# Tuning a minibinder against gluconokinase

The target is gluconokinase from Pseudomonadota.

Target sequence: MGVSGCGKSEIGARLAERLGCRHIEGDAYHSRHNIQKMAAGIPLDDADREDWLERLSEELALARKGGAGLVLSCSALKRKYRDLLRQGDPDVVFVHLSGPRSLIEERMRVRPNHFMPVSLLDSQFRDLQPLDASETGVVMDVGLPPDELVKKVLECIDKT

Starting binder sequence: SEPERRFEEERRRFAARIQELEREMEELRRRYGGDPELMERFERDFERRLRRAFREFAAHYFN

Folding the sequences together gives this model.
């Protein structure tokens, strides 16, 4: 989990490789309706997000039932979004890739063809509800090298 | 601002591609709407192309 530019896709892919399981991108699971709304410049509403998160929750449930691991890359910025995902697998571990806004902006700025409006990044930081003490998860510093970050995540998962 | 202008340009390109796919699909429904099997194949192809267009747009924005 985390804001745009925090490394969800890269770290998710590396984790899935190390765990020997699937990696899925949450954004690949939007409905036709959600895709068409975003194309029209219309914000998704709560019902649109719940339908999308329910689809992702079903993927988690299928992986749990099959006894296979799954790594899901999803922003999951609000507690209620994380609660919906937990309906699929109550043992899901959230990995919050966390860092200061300035570091994340610099990383996005140096990436070719990456266009994140400041207002949209501000909105994501405003929406971000950090992992609560009652939630199963870990907070990881995006400033760490990717290999060290993945190693630390694997160590935390082994202890749970 | 420059990032906001580039984002809106990419969103308009994405919207134009979606409208083109919708027009093509509407034409196929008009020509072949009496064939359920053929229409199901066209609907799957439309879905695949729609998701591809979204992934290309999202690469500029959410990656």
């Amino acid at each position: 989990m985390g804001v745009s530019g925090c490394g969800k896709s890269e770290i998710g892919a590396r984790l899935a490789e190390r765990l020997g399981c699937r990696h899925i991108e949450g954004d690949a699971y939007h409905s036709r309706h959600n895709i068409q709304k975003m194309a029209a410049g219309i914000p998704l509403d709560d019902a649109d997000r719940e339908d999308w998160l329910e689809r992702l929750s079903e993927e988690l449930a299928l992986a749990r039932k099959g006894g296979a691991g799954l790594v899901l890359s999803c922003s999951a910025l609000k507690r209620k979004y994380r609660d919906l995902l937990r309906q699929g697998d109550p043992d899901v571990v959230f990995v919050h890739l966390s860092g200061p806004r300035s570091l994340i902006e610099e990383r996005m700025r140096v990436r070719p063809n990456h266009f994140m409006p400041v207002s949209l990044l501000d909105s994501q930081f405003r929406d971000l509800q950090p992992l609560d003490a009652s939630e199963t998860g870990v907070v990881m510093d995006v400033g760490l090298p990717p290999d060290e970050l993945v190693k630390k995540v694997l160590e935390c998962i082994d202890k749970t | 601002s420059e990032p906001e202008r580039r984002f809106e340009e990419e969103r308009r390109r994405f919207a134009a591609r979606i409208q083109e796919l919708e027009r093509e699909m509407e034409e196929l429904r008009r020509r072949y709407g009496g064939d359920p099997e053929l229409m199901e194949r066209f609907e799957r192809d439309f879905e695949r192309r729609l998701r591809r267009a979204f992934r290309e747009f999202a690469a500029h924005y959410f990656n």

Every structure and binding outcome described here is computed rather than measured.

## F14Y, R29W and H60I

In the starting binder, Phe14 rests on target Ile35 and Ala39, while Arg29 has no lasting partner. Binder His60 lies against target Asn113 and Phe115 and hydrogen-bonds to their backbones.

Predicted binding is reduced, so the starting design remains the running best. The mutant cannot be placed reliably on the target, leaving no contacts to explain the loss.

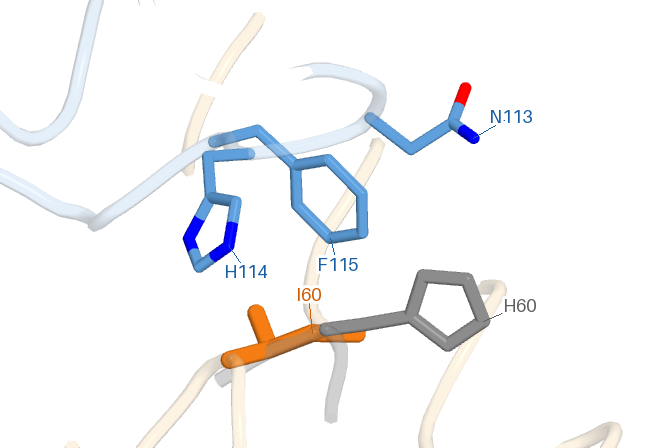
H60I beside target Asn113, His114 and Phe115, with the old side chain gray, the new one orange and target residues blue. Throughout, dashed lines are the polar contacts of just the one model drawn; the text counts only contacts that most of the models share.

## R11D, L50I and A59L

Binder Arg11 hydrogen-bonds to the target's Ala39 backbone and touches Gly41. Binder Leu50 meets target Arg32 and Ile35, and Ala59 grazes target Asn113 and His114.

These replacements reduce predicted binding. Ile50 keeps leucine's partners, but Asp11 and Leu59 find none, and binder Glu47 loses its salt bridge to target Arg32. Aspartate cannot donate arginine's hydrogen bond, which may contribute.

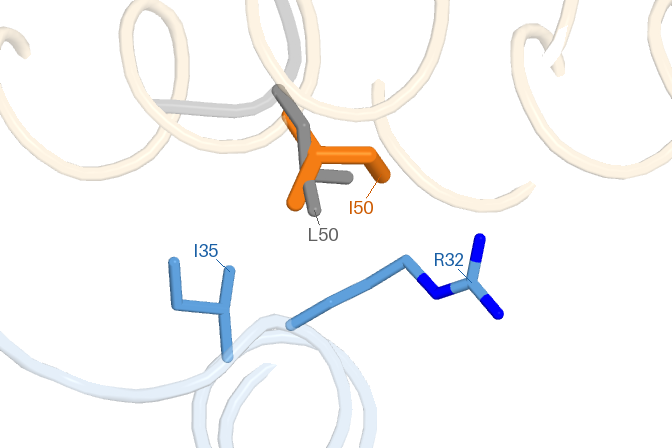
L50I beside target Arg32 and Ile35.

## R6F and F7W

Binder Arg6 lies against target Phe115, and binder Phe7 against target Pro117 and Leu120.

The mutant has reduced predicted binding. Both new rings keep the same partners, so the contacts do not explain why.

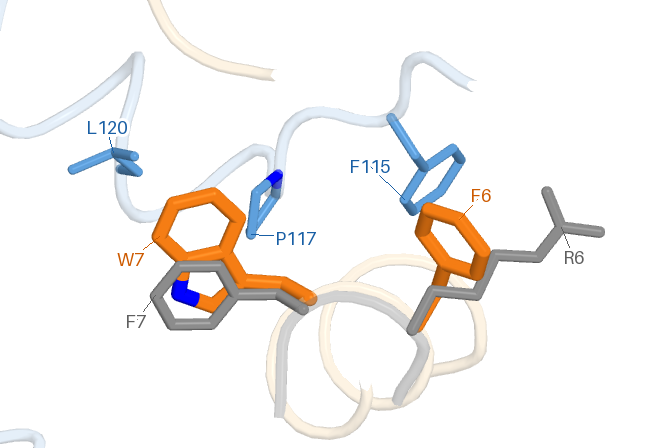
F7W and R6F with target Phe115, Pro117 and Leu120.

## F7Y, R11G and E22K

Binder Phe7 covers target Pro117 and Leu120, while Arg11 and Glu22 hydrogen-bond to the target's Ala39 backbone and Gln36, respectively.

Predicted binding is reduced. Tyr7 preserves the ring's contacts, but Gly11 loses touch with the target and Lys22 only brushes Gln36. The missing hydrogen bonds are a plausible cause, and glycine may also loosen the first helix.

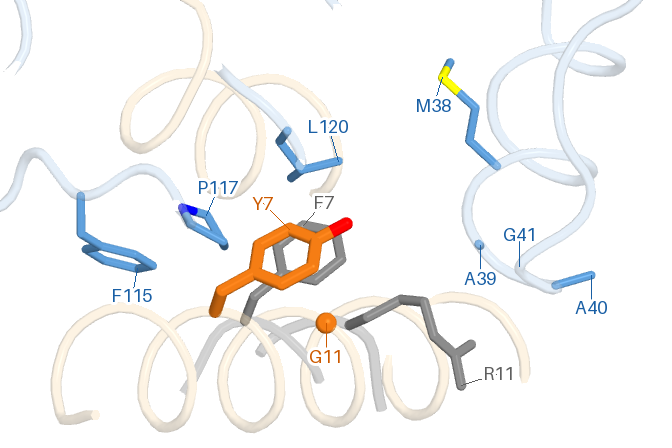
F7Y and R11G with target Ala39, Gly41, Pro117 and Leu120.

## F7Q, L50Y and H60I

Binder Phe7 touches target Pro117 and Leu120, Leu50 touches target Arg32 and Ile35, and His60 bonds to the target backbone at Asn113 and Phe115.

Together, the replacements reduce predicted binding. Gln7 trades Leu120 for Phe115, and Tyr50 keeps leucine's partners. Ile60 bonds through its backbone to target His114 but lacks histidine's hydrogen bonds. That loss could matter, as could a broken salt bridge between binder Glu43 and target Arg32.

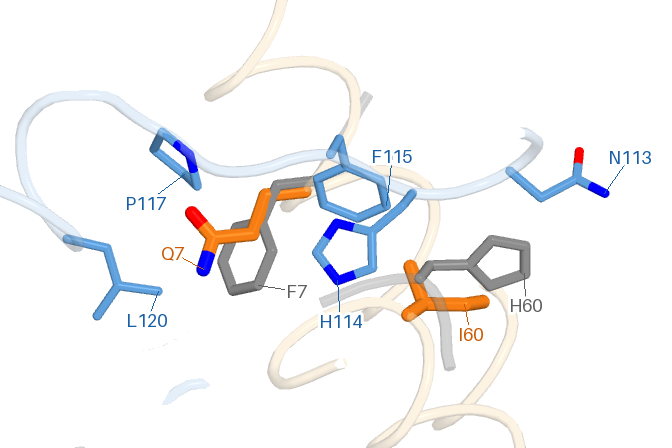
H60I and F7Q with target Asn113, His114, Phe115, Pro117 and Leu120.

## F7Y, F14L and E47D

Binder Phe7 sits on target Pro117 and Leu120, Phe14 sits on target Ile35 and Ala39, and Glu47 forms a salt bridge with target Arg32.

Predicted binding is improved, and this mutant becomes the running best. Tyr7 and Asp47 preserve the earlier interactions, while Leu14 touches only Ala39. Binder Arg11 now also rests against Ala39, and Asn63 reaches target Ser9. The smaller side chains may let the helices settle differently, though no replacement can be credited alone.

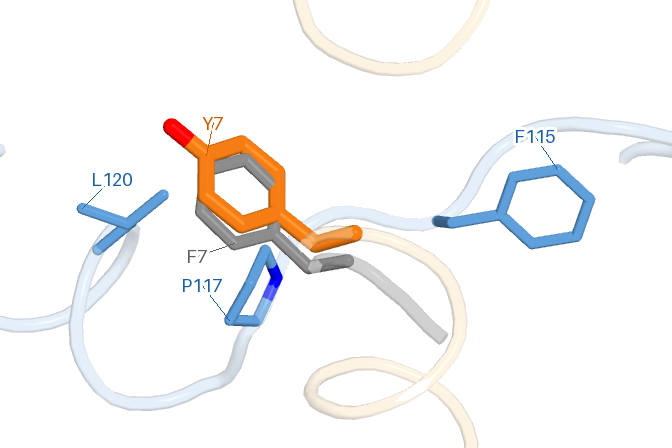
F7Y beside target Phe115, Pro117 and Leu120.

## E4N, A59S and F62R

In the running best, Glu4 touches target Pro117, Ala59 grazes target His114, and Phe62 lies against target Asp27 and Met116.

Predicted binding is essentially unchanged, and the replacements are not kept. Arg62 forms a salt bridge with Asp27 but gives up Met116, while Asn4 and Ser59 make only glancing contact. The gains and losses may cancel.

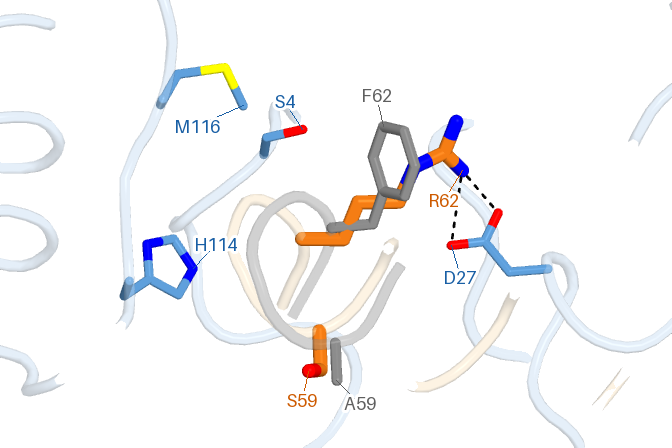
F62R and A59S with target Ser4, Asp27, His114 and Met116.

## R51L, F54Y and R55M

On the binder's second helix, Arg51 hydrogen-bonds to the target's His30 backbone and Arg55 touches target Ala28. Between them, Phe54 nestles among target Asp27, His30, Ile35 and Met38.

The mutant improves predicted binding, and all three replacements carry forward. Leu51 rests on Ala28, Tyr54 keeps the ring's partners, and Met55 spans Asp27 and Ala28. Nonpolar side chains probably suit the methyl group of Ala28 better than arginines, which are costly to withdraw from water.

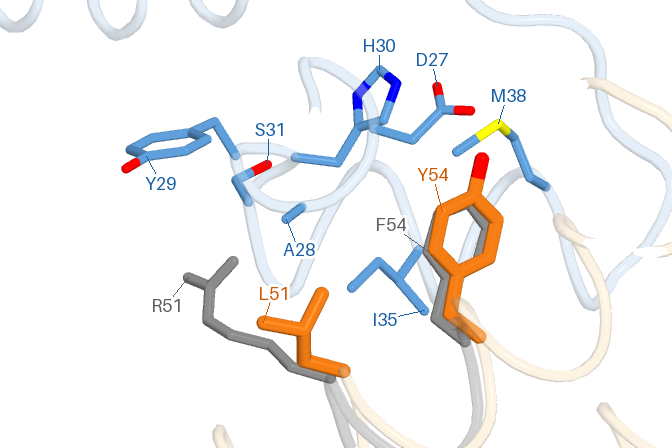
F54Y and R51L with target Asp27, Ala28, His30, Ile35 and Met38.

## A59K and Y61V

Binder Ala59 skims target His114, and binder Tyr61 lies against target Phe115 and Met116.

Predicted binding is improved, making this the running best. Lys59 only brushes target Arg111 and His114. Val61 keeps Phe115, which binder Phe57 now touches too. The smaller valine may let the helix fit more closely around that ring, although its effect cannot be separated from lysine's.

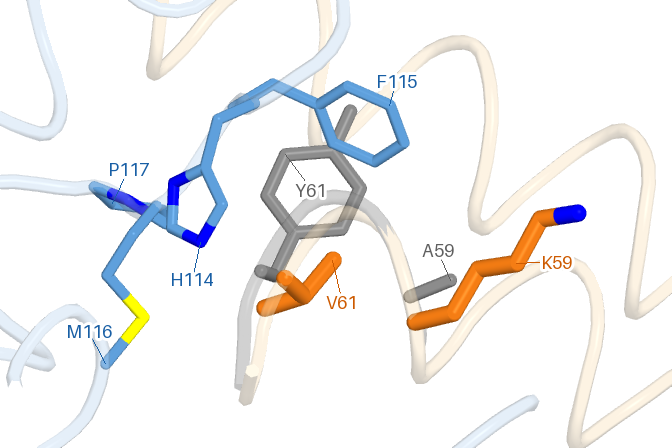
Y61V and A59K with target His114, Phe115, Met116 and Pro117.

## R6K, E43N and F46V

Binder Arg6 touches target Phe115. Binder Glu43 and Phe46 both engage target Arg32, through a salt bridge and close packing, respectively.

This combination reduces predicted binding. Lys6 still meets Phe115, but Asn43 and Val46 scarcely reach Arg32. Removing both an opposite charge and an aromatic surface probably leaves that arginine less well held.

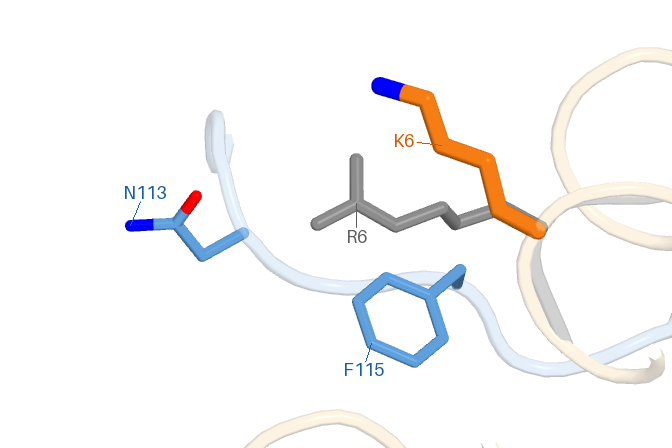
R6K beside target Asn113 and Phe115.

## L51R, Y54F and M55R

These replacements restore the starting residues. Binder Leu51 and Met55 cover target Ala28, with Met55 also reaching target Asp27, while Tyr54 contacts target Asp27, His30, Ile35 and Met38.

Predicted binding is reduced. Phe54 keeps the same partners, but binder Arg55 lacks the Asp27 contact. Arg51 regains its bond to the His30 backbone yet sits near the target's own Arg55. Charge repulsion and poorer nonpolar contact may outweigh that hydrogen bond.

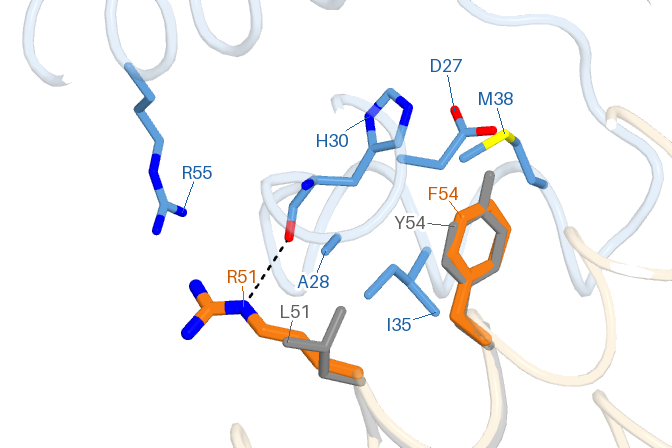
Y54F and L51R with target Asp27, Ala28, His30, Ile35, Met38 and Arg55.

## R29Y, E43M and M55K

Binder Arg29 sits near the similarly charged target Arg32, with which binder Glu43 forms a salt bridge. Met55 covers target Asp27 and Ala28.

Predicted binding is sharply reduced, and the binder shifts on the target. Tyr29 has no lasting contact, Met43 hardly reaches Arg32, and Lys55 only grazes Ala28. Any relief from repulsion seems too small to offset the lost salt bridge and packing.

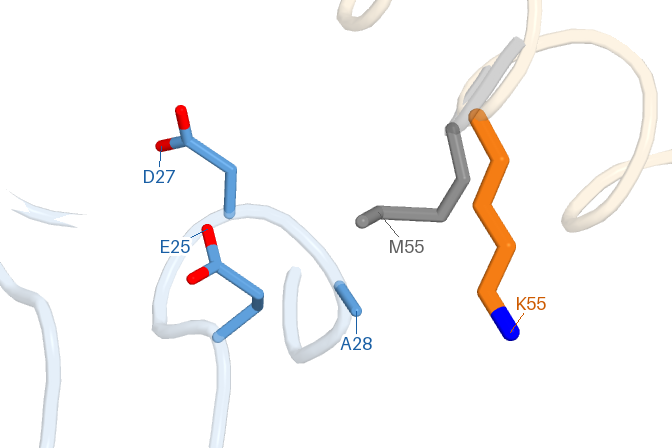
M55K beside target Glu25, Asp27 and Ala28.

## Y7V and F62T

Binder Tyr7 now spans target Phe115, Pro117 and Leu120, and the backbone of Phe62 hydrogen-bonds to target Ser4.

The pair reduces predicted binding. Thr62 keeps the backbone bond and adds a hydrogen bond to target Asp27. However, Val7 falls short of Leu120, and binder Phe57 and Val61 lose Phe115. The new polar contact apparently cannot make up for thinner hydrophobic packing.

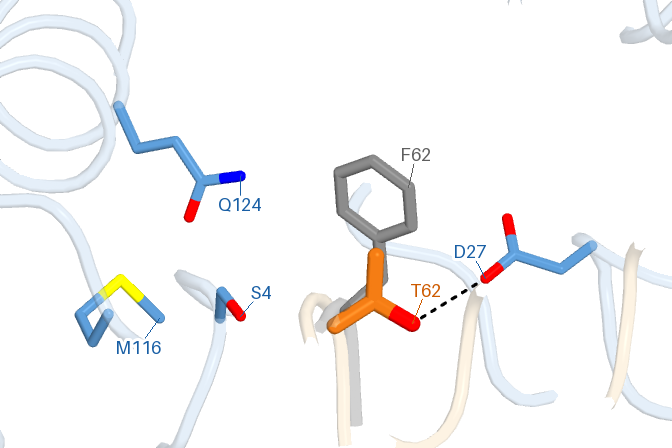
F62T with target Ser4, Asp27, Met116 and Gln124.

## A15R, Y54K and H60R

Binder Ala15 skims target Ala39, and Tyr54 sits among target Asp27, His30, Ile35 and Met38. Binder His60 holds target Asn113 and Phe115.

Predicted binding is greatly reduced. Arg15 reaches target Ala39 and Ala40, and Lys54 gains a salt bridge and hydrogen bond with Asp27 but loses His30 and Met38. Arg60 retains only the backbone bond to Phe115. Flexible, charged chains are probably poor substitutes for the rings at positions 54 and 60.

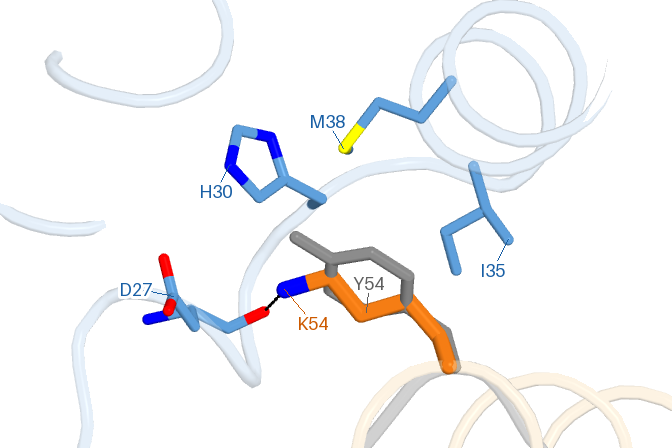
Y54K among target Asp27, His30, Ile35 and Met38.

## A15F, E22L and H60F

Binder Ala15 lies just within reach of target Ala39. Binder Glu22 hydrogen-bonds to target Gln36, and His60 to the target backbone at Asn113 and Phe115.

The mutant's predicted binding is strongly reduced. No reliable bound arrangement emerges, so contacts cannot show why. One possibility is that leucine and phenylalanine cannot supply the side-chain hydrogen bonds made at positions 22 and 60.

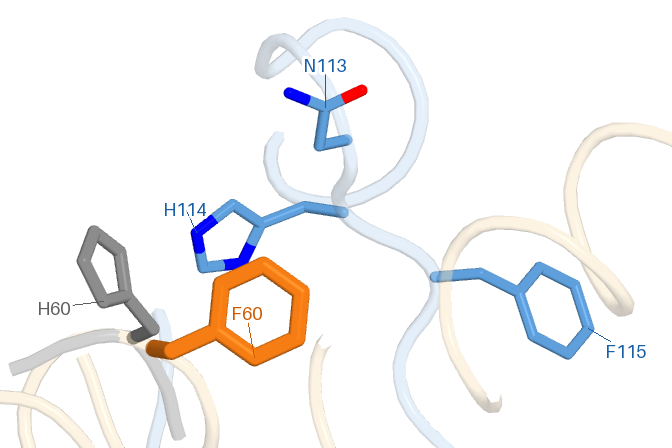
H60F beside target Asn113, His114 and Phe115.

## R6K, L51I and N63Q

Binder Arg6 touches target Phe115, and Leu51 touches target Ala28. The binder's terminal Asn63 hydrogen-bonds to target Gly5, Ser9, Arg111 and His114, mostly through its backbone.

Predicted binding is about unchanged, so the running best stays. Lys6 and Ile51 keep the same partners, while Gln63 retains only the bond to Arg111. This suggests that the other terminal hydrogen bonds contribute little, perhaps because chain ends are mobile.

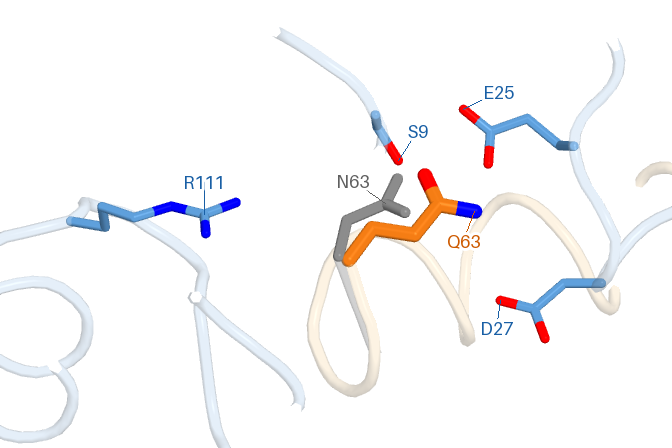
N63Q with target Ser9, Glu25, Asp27 and Arg111.

## L14V, A15Y and V61M

Binder Leu14 rests on target Ala39, which Ala15 only grazes, and binder Val61 touches target Phe115.

With these replacements, predicted binding is reduced. Val14 hardly reaches Ala39, while Tyr15 covers it and target Ala40. Met61 adds target Met116 and a backbone bond to target Ser4. Meanwhile, binder Tyr54 loses target Asp27 and His30, and His60 loses its bond to target Asn113. The added bulk may displace more valuable interactions.

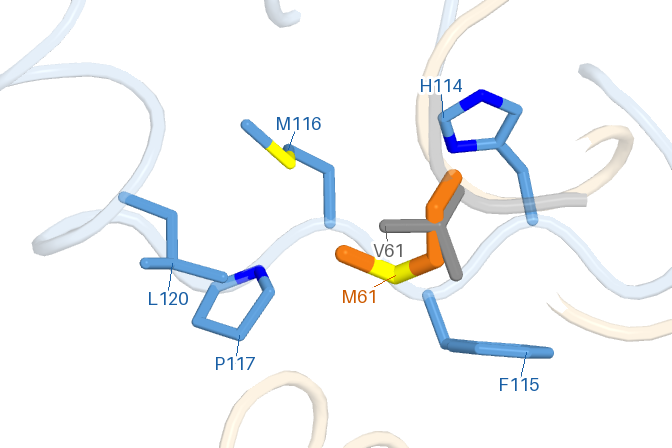
V61M with target His114, Phe115, Met116, Pro117 and Leu120.

## The resulting design

The best design overall carries F7Y, F14L, E47D, R51L, F54Y, R55M, A59K and Y61V. Its predicted binding is greatly improved over the start, and its interface is modelled with confidence.

Final binder sequence: SEPERRYEEERRRLAARIQELEREMEELRRRYGGDPELMERFERDFDRRLLRAYMEFAKHVFN

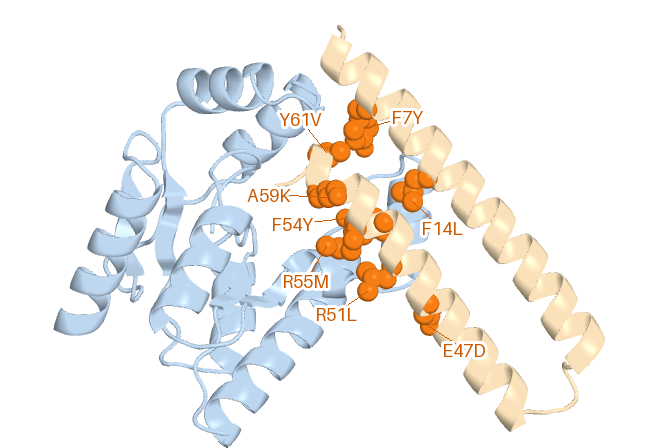
The whole final complex, with the target pale blue, the binder pale orange and side chains that differ from the start as orange spheres.

## What gluconokinase wants from a binder

Because the replacements come in groups, preferences at single positions are inferences. Around target Phe115, Pro117 and Leu120, the predictions favor a close hydrophobic fit, supplied by binder Tyr7, Phe57 and a compact Val61. They also favor binder His60 for its hydrogen bond to the target's Asn113 backbone, as every mutant replacing it has reduced predicted binding.

Along the binder's second helix, the predictions favor an aromatic ring at 54 against target Asp27, His30, Ile35 and Met38, with nonpolar side chains at 51 and 55 over target Ala28. Target Arg32 is best met by acids at binder positions 43 and 47, supported by Phe46 and Leu50. On the first helix, binder Arg11 and Glu22 are worth keeping for their hydrogen bonds to target Ala39 and Gln36.

The predictions disfavor stripping away the partners of target Arg32 or putting positive charges at binder positions 51, 54 and 55. Bulky residues at binder position 15 also appear only in mutants with reduced predicted binding. An extra salt bridge or hydrogen bond seems a poor trade when it costs the packing around binder Tyr7, Tyr54 or His60.